# Side-chain swaps in a nanobody against a Microbacterium DUF1653 protein

Target, a DUF1653 domain-containing protein from Microbacterium: MSDPRFELRKATDSEWLVLDHKYTADDSRQTVACVYQVDAVEVDVVWMRDLPLANCYMSADDVLADVRRFYATPDRTTSPIAIPHRPPFATA

Starting binder, a nanobody (VHH): QWQLVESGGGLVQAGGSLRLSCTASGFTVSSNFMAWYRQTAGNEREWVAFIFPSGTPIYAKSVKGRFTISRDNAKNTVYLQMNSLKPEDTAVYYCATATRVGGSLRFSHWGQGTPVTVSS

Backbone model:
């Protein structure tokens, strides 16, 4: 049975939203992330909610799964993926 | 350096229209995730509209059908056309772009904001 709290909603053939149904549709907090297909095996994620999760995945379904896993984990969790922090990309 | 400069805010009566502009420098708007946020006094910024690098727009339900996000890549500018304005649209409107912060892609670069007041 799927987790009814979170939904992956297809916007186009290559773009999705991750929605949190804890919030109603007129609440901007409902949108957790925007997901965009980069190539056949990679999607990028823009996090609208400040979560310590990755910014690229193999598919949009993997983004949803990672969000569901994060919220199923107790509050004292370590980062879901041990990715070292890096400096921001250099500006222009 | 990356900069975003909003313009086009002002005072308008309910039912009226405004067009906000956000001109970017230091990066290309068509290669980045671009968004408009707004903020009312005492509240956190709320997402209003988002445009994917592909050009696909996505809207908050409260503005869908009334607001249109678009861009002019030759001018490196993102627009927010706001029609059928309501008093509850009164806010400071911010343009934003996503950058990597600690390896995660986040909306981290913001303009100064442009105030919009909709009178009844």
């Amino acid at each position: 049975m799927s987790d009814p709290r979170f939904e992956l909603r297809k916007a186009t053939d290559s773009e999705w939203l991750v929605l949190d149904h804890k919030y109603t549709a007129d609440d901007s907090r409902q949108t957790v992330a925007c997901v965009y297909q980069v190539d056949a095996v990679e999607v990028d994620v823009v996090w609208m909610r400040d979560l310590p999760l990755a910014n690229c995945y193999m598919s949009a379904d993997d983004v949803l799964a990672d969000v569901r896993r994060f919220y199923a984990t107790p509050d004292r969790t370590t980062s879901p993926i041990a990715i070292p922090h890096r400096p921001p990309f250099a500006t222009a | 350096q990356w900069q975003l400069v909003e313009s086009g805010g002002g005072l308008v009566q309910a039912g009226g229209s405004l067009r906000l502009s956000c001109t970017a420098s230091g990066f290309t708007v068509s290669s980045n995730f671009m968004a408009w946020y707004r903020q009312t006094a005492g509240n956190e910024r709320e997402w209003v509209a988002f445009i994917f690098p592909s050009g696909t727009p996505i809207y908050a339900k409260s503005v869908k059908g009334r607001f249109t996000i678009s861009r002019d890549n030759a001018k490196n500018t993102v627009y927010l056309q706001m029609n059928s304005l309501k008093p509850e649209d009164t806010a400071v409107y911010y343009c934003a772009t996503a950058t990597r912060v600690g390896g995660s892609l986040r909306f981290s670069h913001w303009g100064q904001g442009t105030p919009v007041t909709v009178s009844s």

The site lies largely on the target's strands, where Leu17, Cys34, Tyr36 and Val46 offer mostly nonpolar side chains and Glu15 and Asp44 offer acidic ones. Loop residues, including Asp26, Met48, Asp50 and Asn55, extend it. Numbering runs sequentially along each chain and follows no antibody scheme.

All structures and binding outcomes here are computed predictions, not measurements. Each trial makes its swaps in the parent, the best design so far, and is compared with it. The first parent is the starting binder, which has no reliable placement on the target.

## Trial 1: Phe33 to Ser and Gly102 to Asn

Phe33 to Ser with Gly102 to Asn is flagged as a large gain in predicted affinity. The binder now settles on the target, with Ser33 in CDR1 grazing target Tyr36 and Val46. Asn102 in CDR3 makes no lasting contact. Removing the bulky ring may let CDR1 approach the strands, though neither swap is tested alone. Both carry forward.

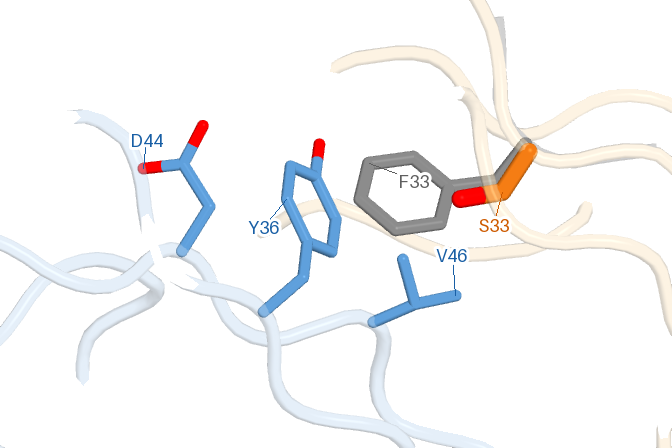
Phe33 to Ser, with the old side chain in gray, the new one in orange, and target Tyr36, Asp44 and Val46 in blue. Only one of the repeated predictions is pictured each time, with dashes for its possible hydrogen bonds; the description keeps to bonds found in a majority of the models.

## Trial 2: Asn32 to His and Ser33 to Met

With Asn32 to His and Ser33 to Met, the binder is predicted to associate more readily than the parent. Where serine only brushes the surface, Met33 rests against target Cys34, Tyr36 and Val46, a patch that plausibly suits a flexible, nonpolar chain. Position 32 has no stable contact before or after. Elsewhere, binder Phe50 trades target Val46 for Leu17, Leu105 leaves target Val45, and Arg106 loses its hydrogen bond to the backbone of target Leu51. This variant becomes the parent.

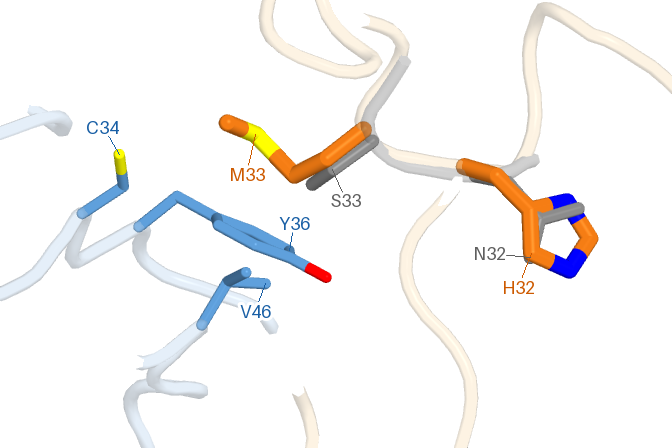
Ser33 to Met and Asn32 to His, with target Cys34, Tyr36 and Val46.

## Trial 3: Phe50 to Asp and Ser104 to Ile

The computed binding call for Phe50 to Asp with Ser104 to Ile is a large loss. In the parent, Phe50 in CDR2 sits against target Leu17, Cys34 and Met48, while Ser104 in CDR3 skims target Trp47 and Leu53. The variant has no dependable placement. Burying a carboxylate among nonpolar side chains is a likely cost, although Ile104 may contribute. The parent stays.

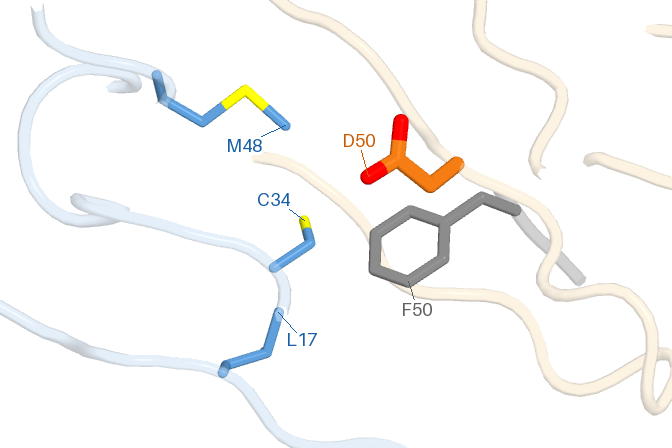
Phe50 to Asp beside target Leu17, Cys34 and Met48.

## Trial 4: Ala98 to Thr and Phe107 to Trp

Ala98 to Thr with Phe107 to Trp is flagged as leaving predicted affinity about the same. Both CDR3 positions keep their target partners: Val46 for position 98, and Val46 and Met48 for position 107. Binder Leu105 adds packing against target Asp44 and Val45. There seems to be room for the larger side chains but no net reward, and neither swap is kept.

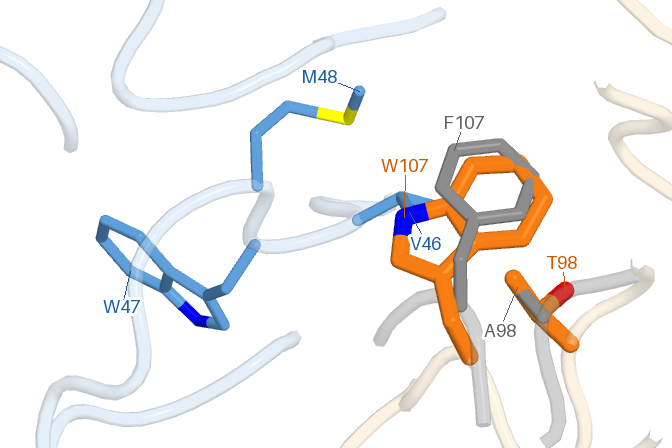
Phe107 to Trp and Ala98 to Thr, with target Val46, Trp47 and Met48.

## Trial 5: Thr56 to Asn and Phe107 to Tyr

The variant carrying Thr56 to Asn and Phe107 to Tyr is expected to associate far less readily than the parent. Thr56 in CDR2 touches target Thr12 and hydrogen-bonds to Glu15, and binder Phe107 covers target Val46 and Met48. After the swaps, the binder's position is uncertain. Asparagine may miss the hydrogen-bond geometry, or the tyrosine hydroxyl may sit poorly on a nonpolar surface. Both are dropped.

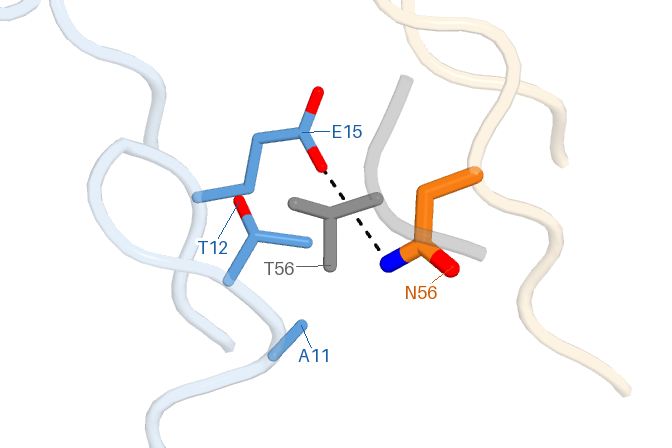
Thr56 to Asn near target Ala11, Thr12 and Glu15.

## Trial 6: Phe50 to Trp and Phe52 to His

For Phe50 to Trp with Phe52 to His, the modelled binding call is a large loss. The parent's CDR2 rings share target Cys34, with Phe50 also meeting target Leu17 and Met48, and Phe52 meeting target Glu15 and Tyr36. No trustworthy complex emerges for the variant. Tryptophan may be too wide for the first spot, and histidine too small or polar for the second. The parent is unchanged.

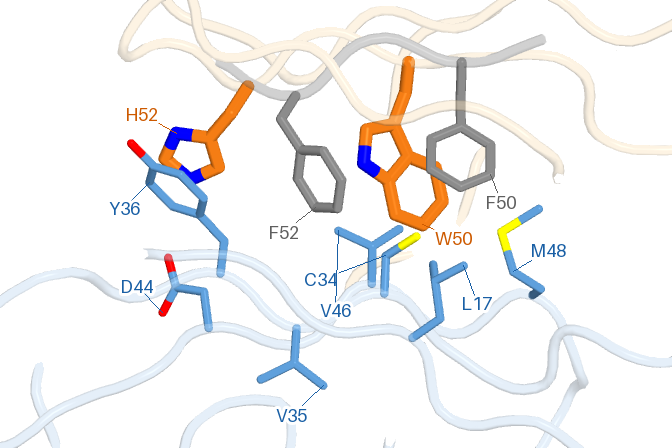
Phe50 to Trp and Phe52 to His, with target residues including Leu17, Cys34, Tyr36 and Met48.

## Trial 7: Ser54 to Pro and Phe107 to Gly

Ser54 to Pro with Phe107 to Gly is flagged for a steep fall in predicted affinity. Proline lacks the hydroxyl that lets Ser54 in CDR2 hydrogen-bond to target Glu15, and glycine has nothing to replace the ring lying on target Val46 and Met48. Either loss, or the altered flexibility of the loops, could explain why the variant finds no convincing fit. Neither swap carries forward.

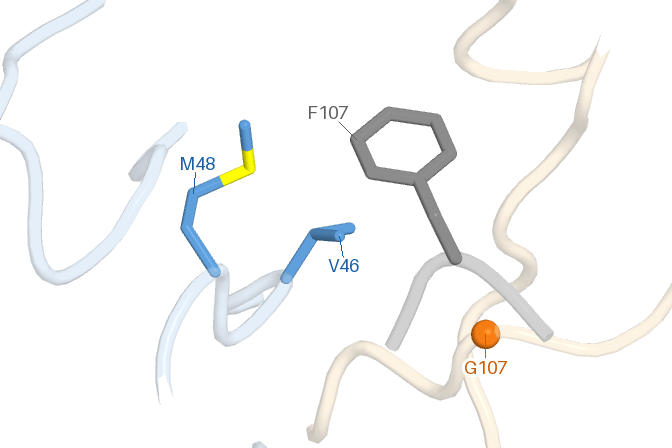
Phe107 to Gly, with the variant laid onto the parent's pose beside target Val46 and Met48.

## Trial 8: Met33 to Phe and Arg100 to Leu

With Met33 to Phe and Arg100 to Leu, association is predicted to be far less favorable than for the parent. Met33 fits against target Cys34, Tyr36 and Val46, whereas Arg100 in CDR3 only grazes target Asn55. Like the starting binder, which also has Phe33, the variant cannot be placed reliably. That casts suspicion on the rigid ring without clearing Leu100. The parent stays.

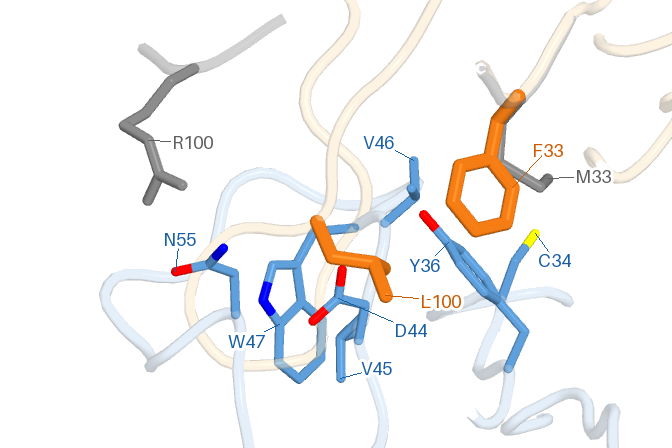
Met33 to Phe and Arg100 to Leu, laid onto the parent's pose, with target residues including Cys34, Tyr36, Val46 and Asn55.

## Trial 9: Phe50 to Tyr and Ser104 to Glu

The predicted binding call for Phe50 to Tyr with Ser104 to Glu is a large loss. Tyrosine adds a hydroxyl where Phe50 meets target Leu17, Cys34 and Met48. Glutamate brings a negative charge to an already acidic site, where serine lightly touches target Trp47 and Leu53. Either could be unfavorable, and the variant has no settled pose to distinguish them. Both are discarded.

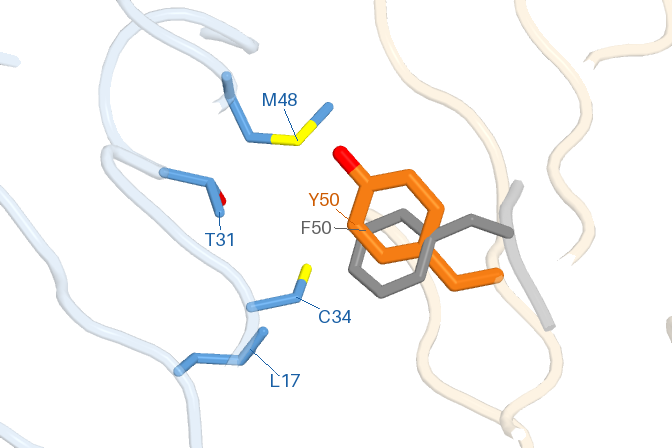
Phe50 to Tyr among target Leu17, Thr31, Cys34 and Met48.

## Trial 10: Thr99 to Val and Leu105 to Arg

Thr99 to Val with Leu105 to Arg, both in CDR3, is flagged as a gain in predicted affinity. Arg105 retains leucine's packing on target Val46 and its backbone pairing with target Trp47. It adds a salt bridge to target Asp44, a hydrogen bond to the backbone of target Val45, and both packing and hydrogen bonding with target Asn55. Binder Arg106 also comes to rest on target Trp47.

Position 99 has no persistent contact either way, so the long polar side chain at 105 is the likelier, though unproven, cause. Both swaps enter the parent.

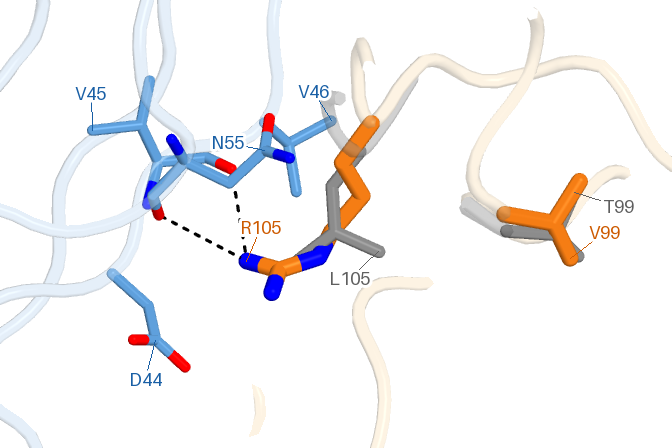
Leu105 to Arg and Thr99 to Val, with target Asp44, Val45, Val46 and Asn55.

## Trial 11: Met33 to Phe and Ser104 to Asn

A binder with Met33 to Phe and Ser104 to Asn is expected to associate far less readily than the parent. In this parent Ser104 hydrogen-bonds to the backbone of target Leu51, and Met33 still lies on target Cys34, Tyr36 and Val46. The variant loses any clear docking position. Phe33 again appears to fit poorly, though asparagine could also disturb the hydrogen bond. Neither is kept.

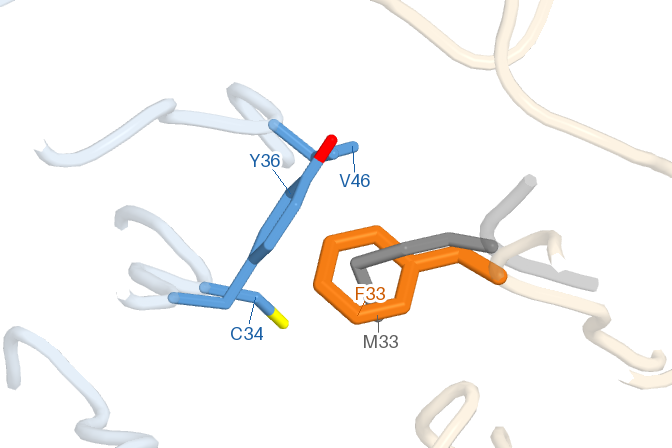
Met33 to Phe against target Cys34, Tyr36 and Val46.

## Trial 12: Phe52 to Leu and Phe107 to Thr

The computed call for Phe52 to Leu with Phe107 to Thr is a large loss of binding. The swaps remove aromatic rings from separate areas of the target, Glu15, Cys34 and Tyr36 under CDR2, and Val46 and Met48 under CDR3. The smaller replacements probably cover too little surface, but the variant's placement is too uncertain to confirm this. The parent stands.

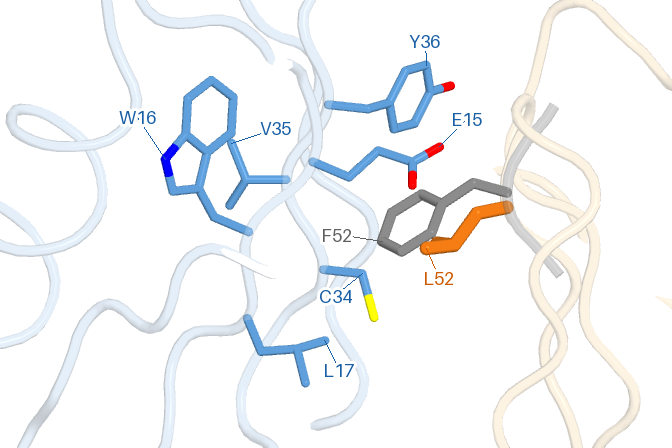
Phe52 to Leu, with target residues including Glu15, Cys34 and Tyr36.

## Trial 13: Ile58 to Trp and Arg106 to Lys

Ile58 to Trp with Arg106 to Lys is flagged as roughly neutral for predicted affinity. Trp58 in CDR2 keeps isoleucine's contact with target Leu17 and extends to target Arg9 and Ala11. Lys106 in CDR3 preserves the salt bridge to target Asp50 but gives up arginine's packing on that residue and on target Trp47. The effects may cancel, or both may be small. The parent is retained.

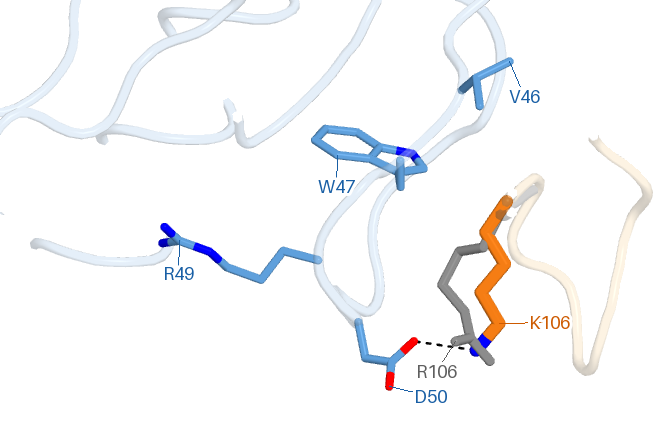
Arg106 to Lys near target Val46, Trp47, Arg49 and Asp50.

## Trial 14: Phe52 to Trp and Pro53 to Met

With Phe52 to Trp and Pro53 to Met, the binder is predicted to associate far less readily than the parent. Trp52 keeps target Glu15, Cys34 and Tyr36 and adds Trp16 and Val35, while binder Met53 touches target Tyr36 as proline does. However, binder Ile58 leaves target Leu17, and Arg105 loses its hydrogen bond to target Val45 and its packing on Asn55. Extra bulk or the loss of proline's rigidity may shift the binder at the expense of other contacts. Both swaps are dropped.

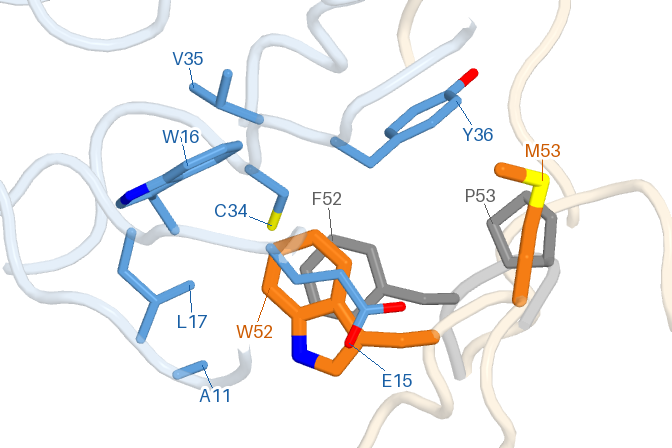
Phe52 to Trp and Pro53 to Met, with target residues including Glu15, Trp16, Cys34, Val35 and Tyr36.

## Trial 15: Arg105 to Leu and Arg106 to His

The modelled binding call for Arg105 to Leu with Arg106 to His is a loss. Leu105 lies along target Asp44, Val45 and Val46 and keeps the backbone pairing with target Trp47, but arginine's salt bridge and its links to target Asn55 disappear. His106 packs against and hydrogen-bonds to target Trp47, without the salt bridge to Asp50. The thinner polar network probably explains the loss, with each swap's share unknown. The parent keeps both arginines.

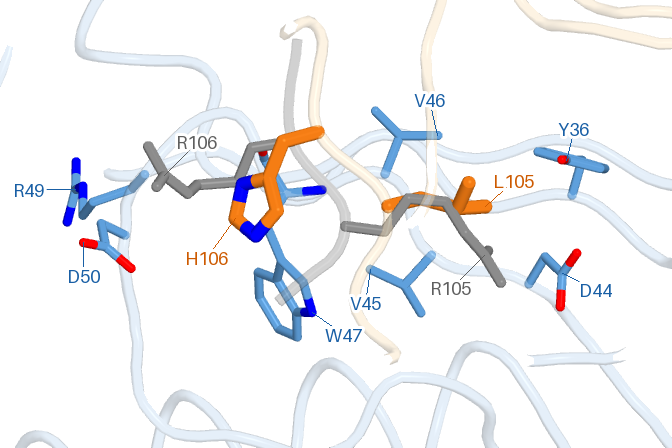
Arg105 to Leu and Arg106 to His, with target residues including Asp44, Val46, Trp47 and Asp50.

## Trial 16: Met33 to Phe and Val101 to Ile

Met33 to Phe with Val101 to Ile is flagged as a large loss in predicted affinity. Phe33 reaches target Cys34 and Val46 but misses methionine's contact with Tyr36. Position 101 in CDR3 has no steady partner in either form. Also lost are binder Lys61's salt bridge to target Asp26, Arg105's hydrogen bond to target Val45, and Arg106's packing on target Trp47. This suggests that the ring changes how the whole binder sits. The parent stays.

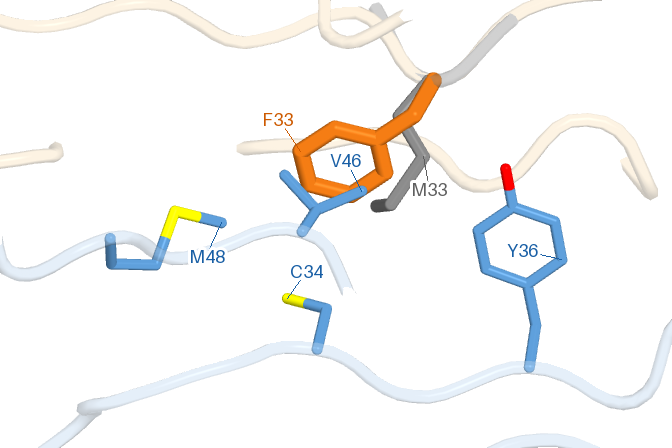
Met33 to Phe, with target Cys34, Tyr36, Val46 and Met48.

## Trial 17: Phe52 to His and Arg100 to Lys

The variant with Phe52 to His and Arg100 to Lys is expected to associate far less readily than the parent, and it has no reliable bound pose. Lysine conserves the charge of a residue that only brushes target Asn55. The stronger suspect is therefore histidine, a more polar substitute for the ring on target Glu15, Cys34 and Tyr36, as in trial 6. Neither swap is adopted.

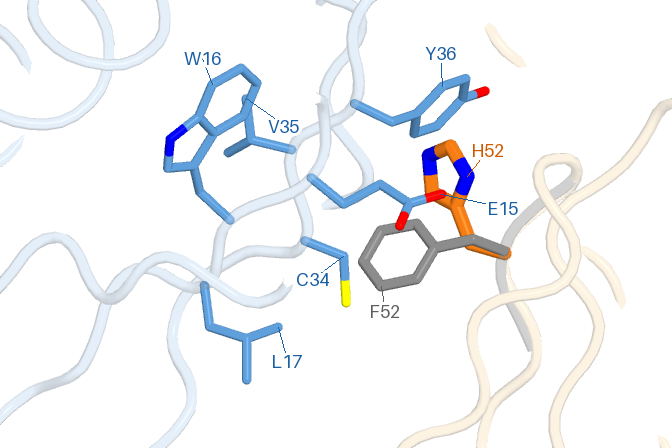
Phe52 to His, laid onto the parent's pose, with target residues including Glu15, Cys34 and Tyr36.

## Trial 18: Arg105 to Gln and Ser108 to Gly

The predicted binding call for Arg105 to Gln with Ser108 to Gly is essentially no change. Gln105 loses the salt bridge to target Asp44 and the hydrogen bond to Val45, yet still engages target Val46, Trp47 and Asn55. Position 108 in CDR3 makes no lasting contact before or after. Reaching Asn55, which arginine and glutamine do and leucine does not, may thus matter more than charge. The parent is retained.

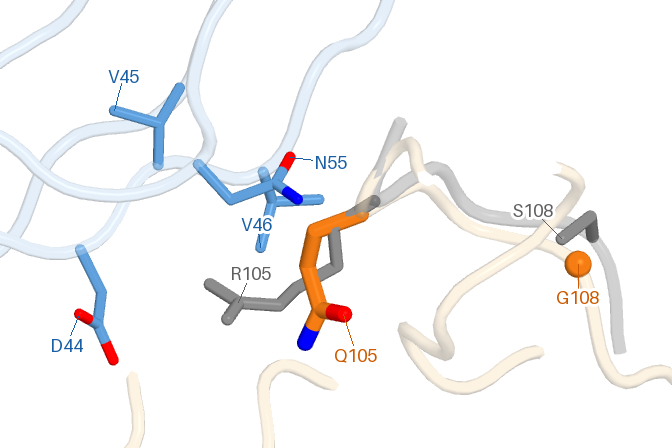
Arg105 to Gln and Ser108 to Gly, with target Asp44, Val45, Val46 and Asn55.

## The resulting design

The best design is the variant from trial 10, which has a confidently modelled interface and is predicted to bind far better than the start. Its net swaps are Asn32 to His, Phe33 to Met, Thr99 to Val, Gly102 to Asn and Leu105 to Arg.

Final sequence: QWQLVESGGGLVQAGGSLRLSCTASGFTVSSHMMAWYRQTAGNEREWVAFIFPSGTPIYAKSVKGRFTISRDNAKNTVYLQMNSLKPEDTAVYYCATAVRVNGSRRFSHWGQGTPVTVSS

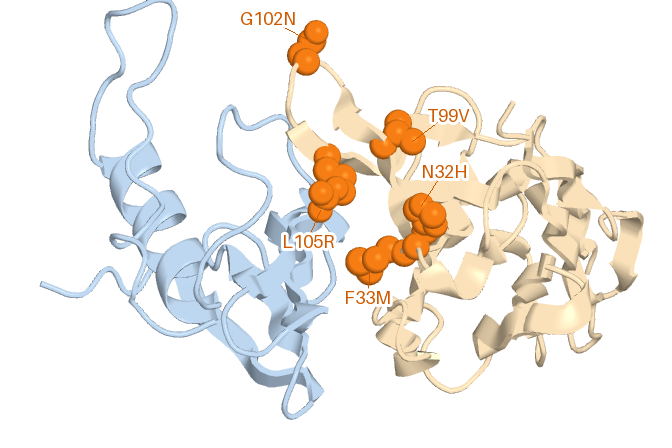
The whole final complex, with the target in pale blue, the binder in pale orange and the side chains that differ from the start as orange spheres.

## What this target wants from a binder

The predictions favor a closely fitted nonpolar core, with binder Met33, Phe50, Phe52 and Phe107 covering target Leu17, Cys34, Tyr36, Val46 and Met48. Position 33 does best with a flexible hydrophobic chain, 50 and 52 with phenylalanine, and 107 with phenylalanine or tryptophan.

Around that core, they favor a long polar side chain at 105, arginine or glutamine, that reaches target Asn55, and a positive one at 106 facing target Asp50. The best design also keeps the hydroxyls of Ser54 and Thr56 on target Glu15. Its framework makes contacts that no swap tests: binder Trp47 meets target Ser28, Thr31 and Met48, and binder Lys61 pairs with target Asp26.

Because swaps come in pairs, advice on single positions is inference. The predictions argue against phenylalanine at 33, charge or added bulk at 50, histidine, leucine or tryptophan at 52, and small residues or tyrosine at 107. They give no reason to enlarge a side chain merely to touch more of the target.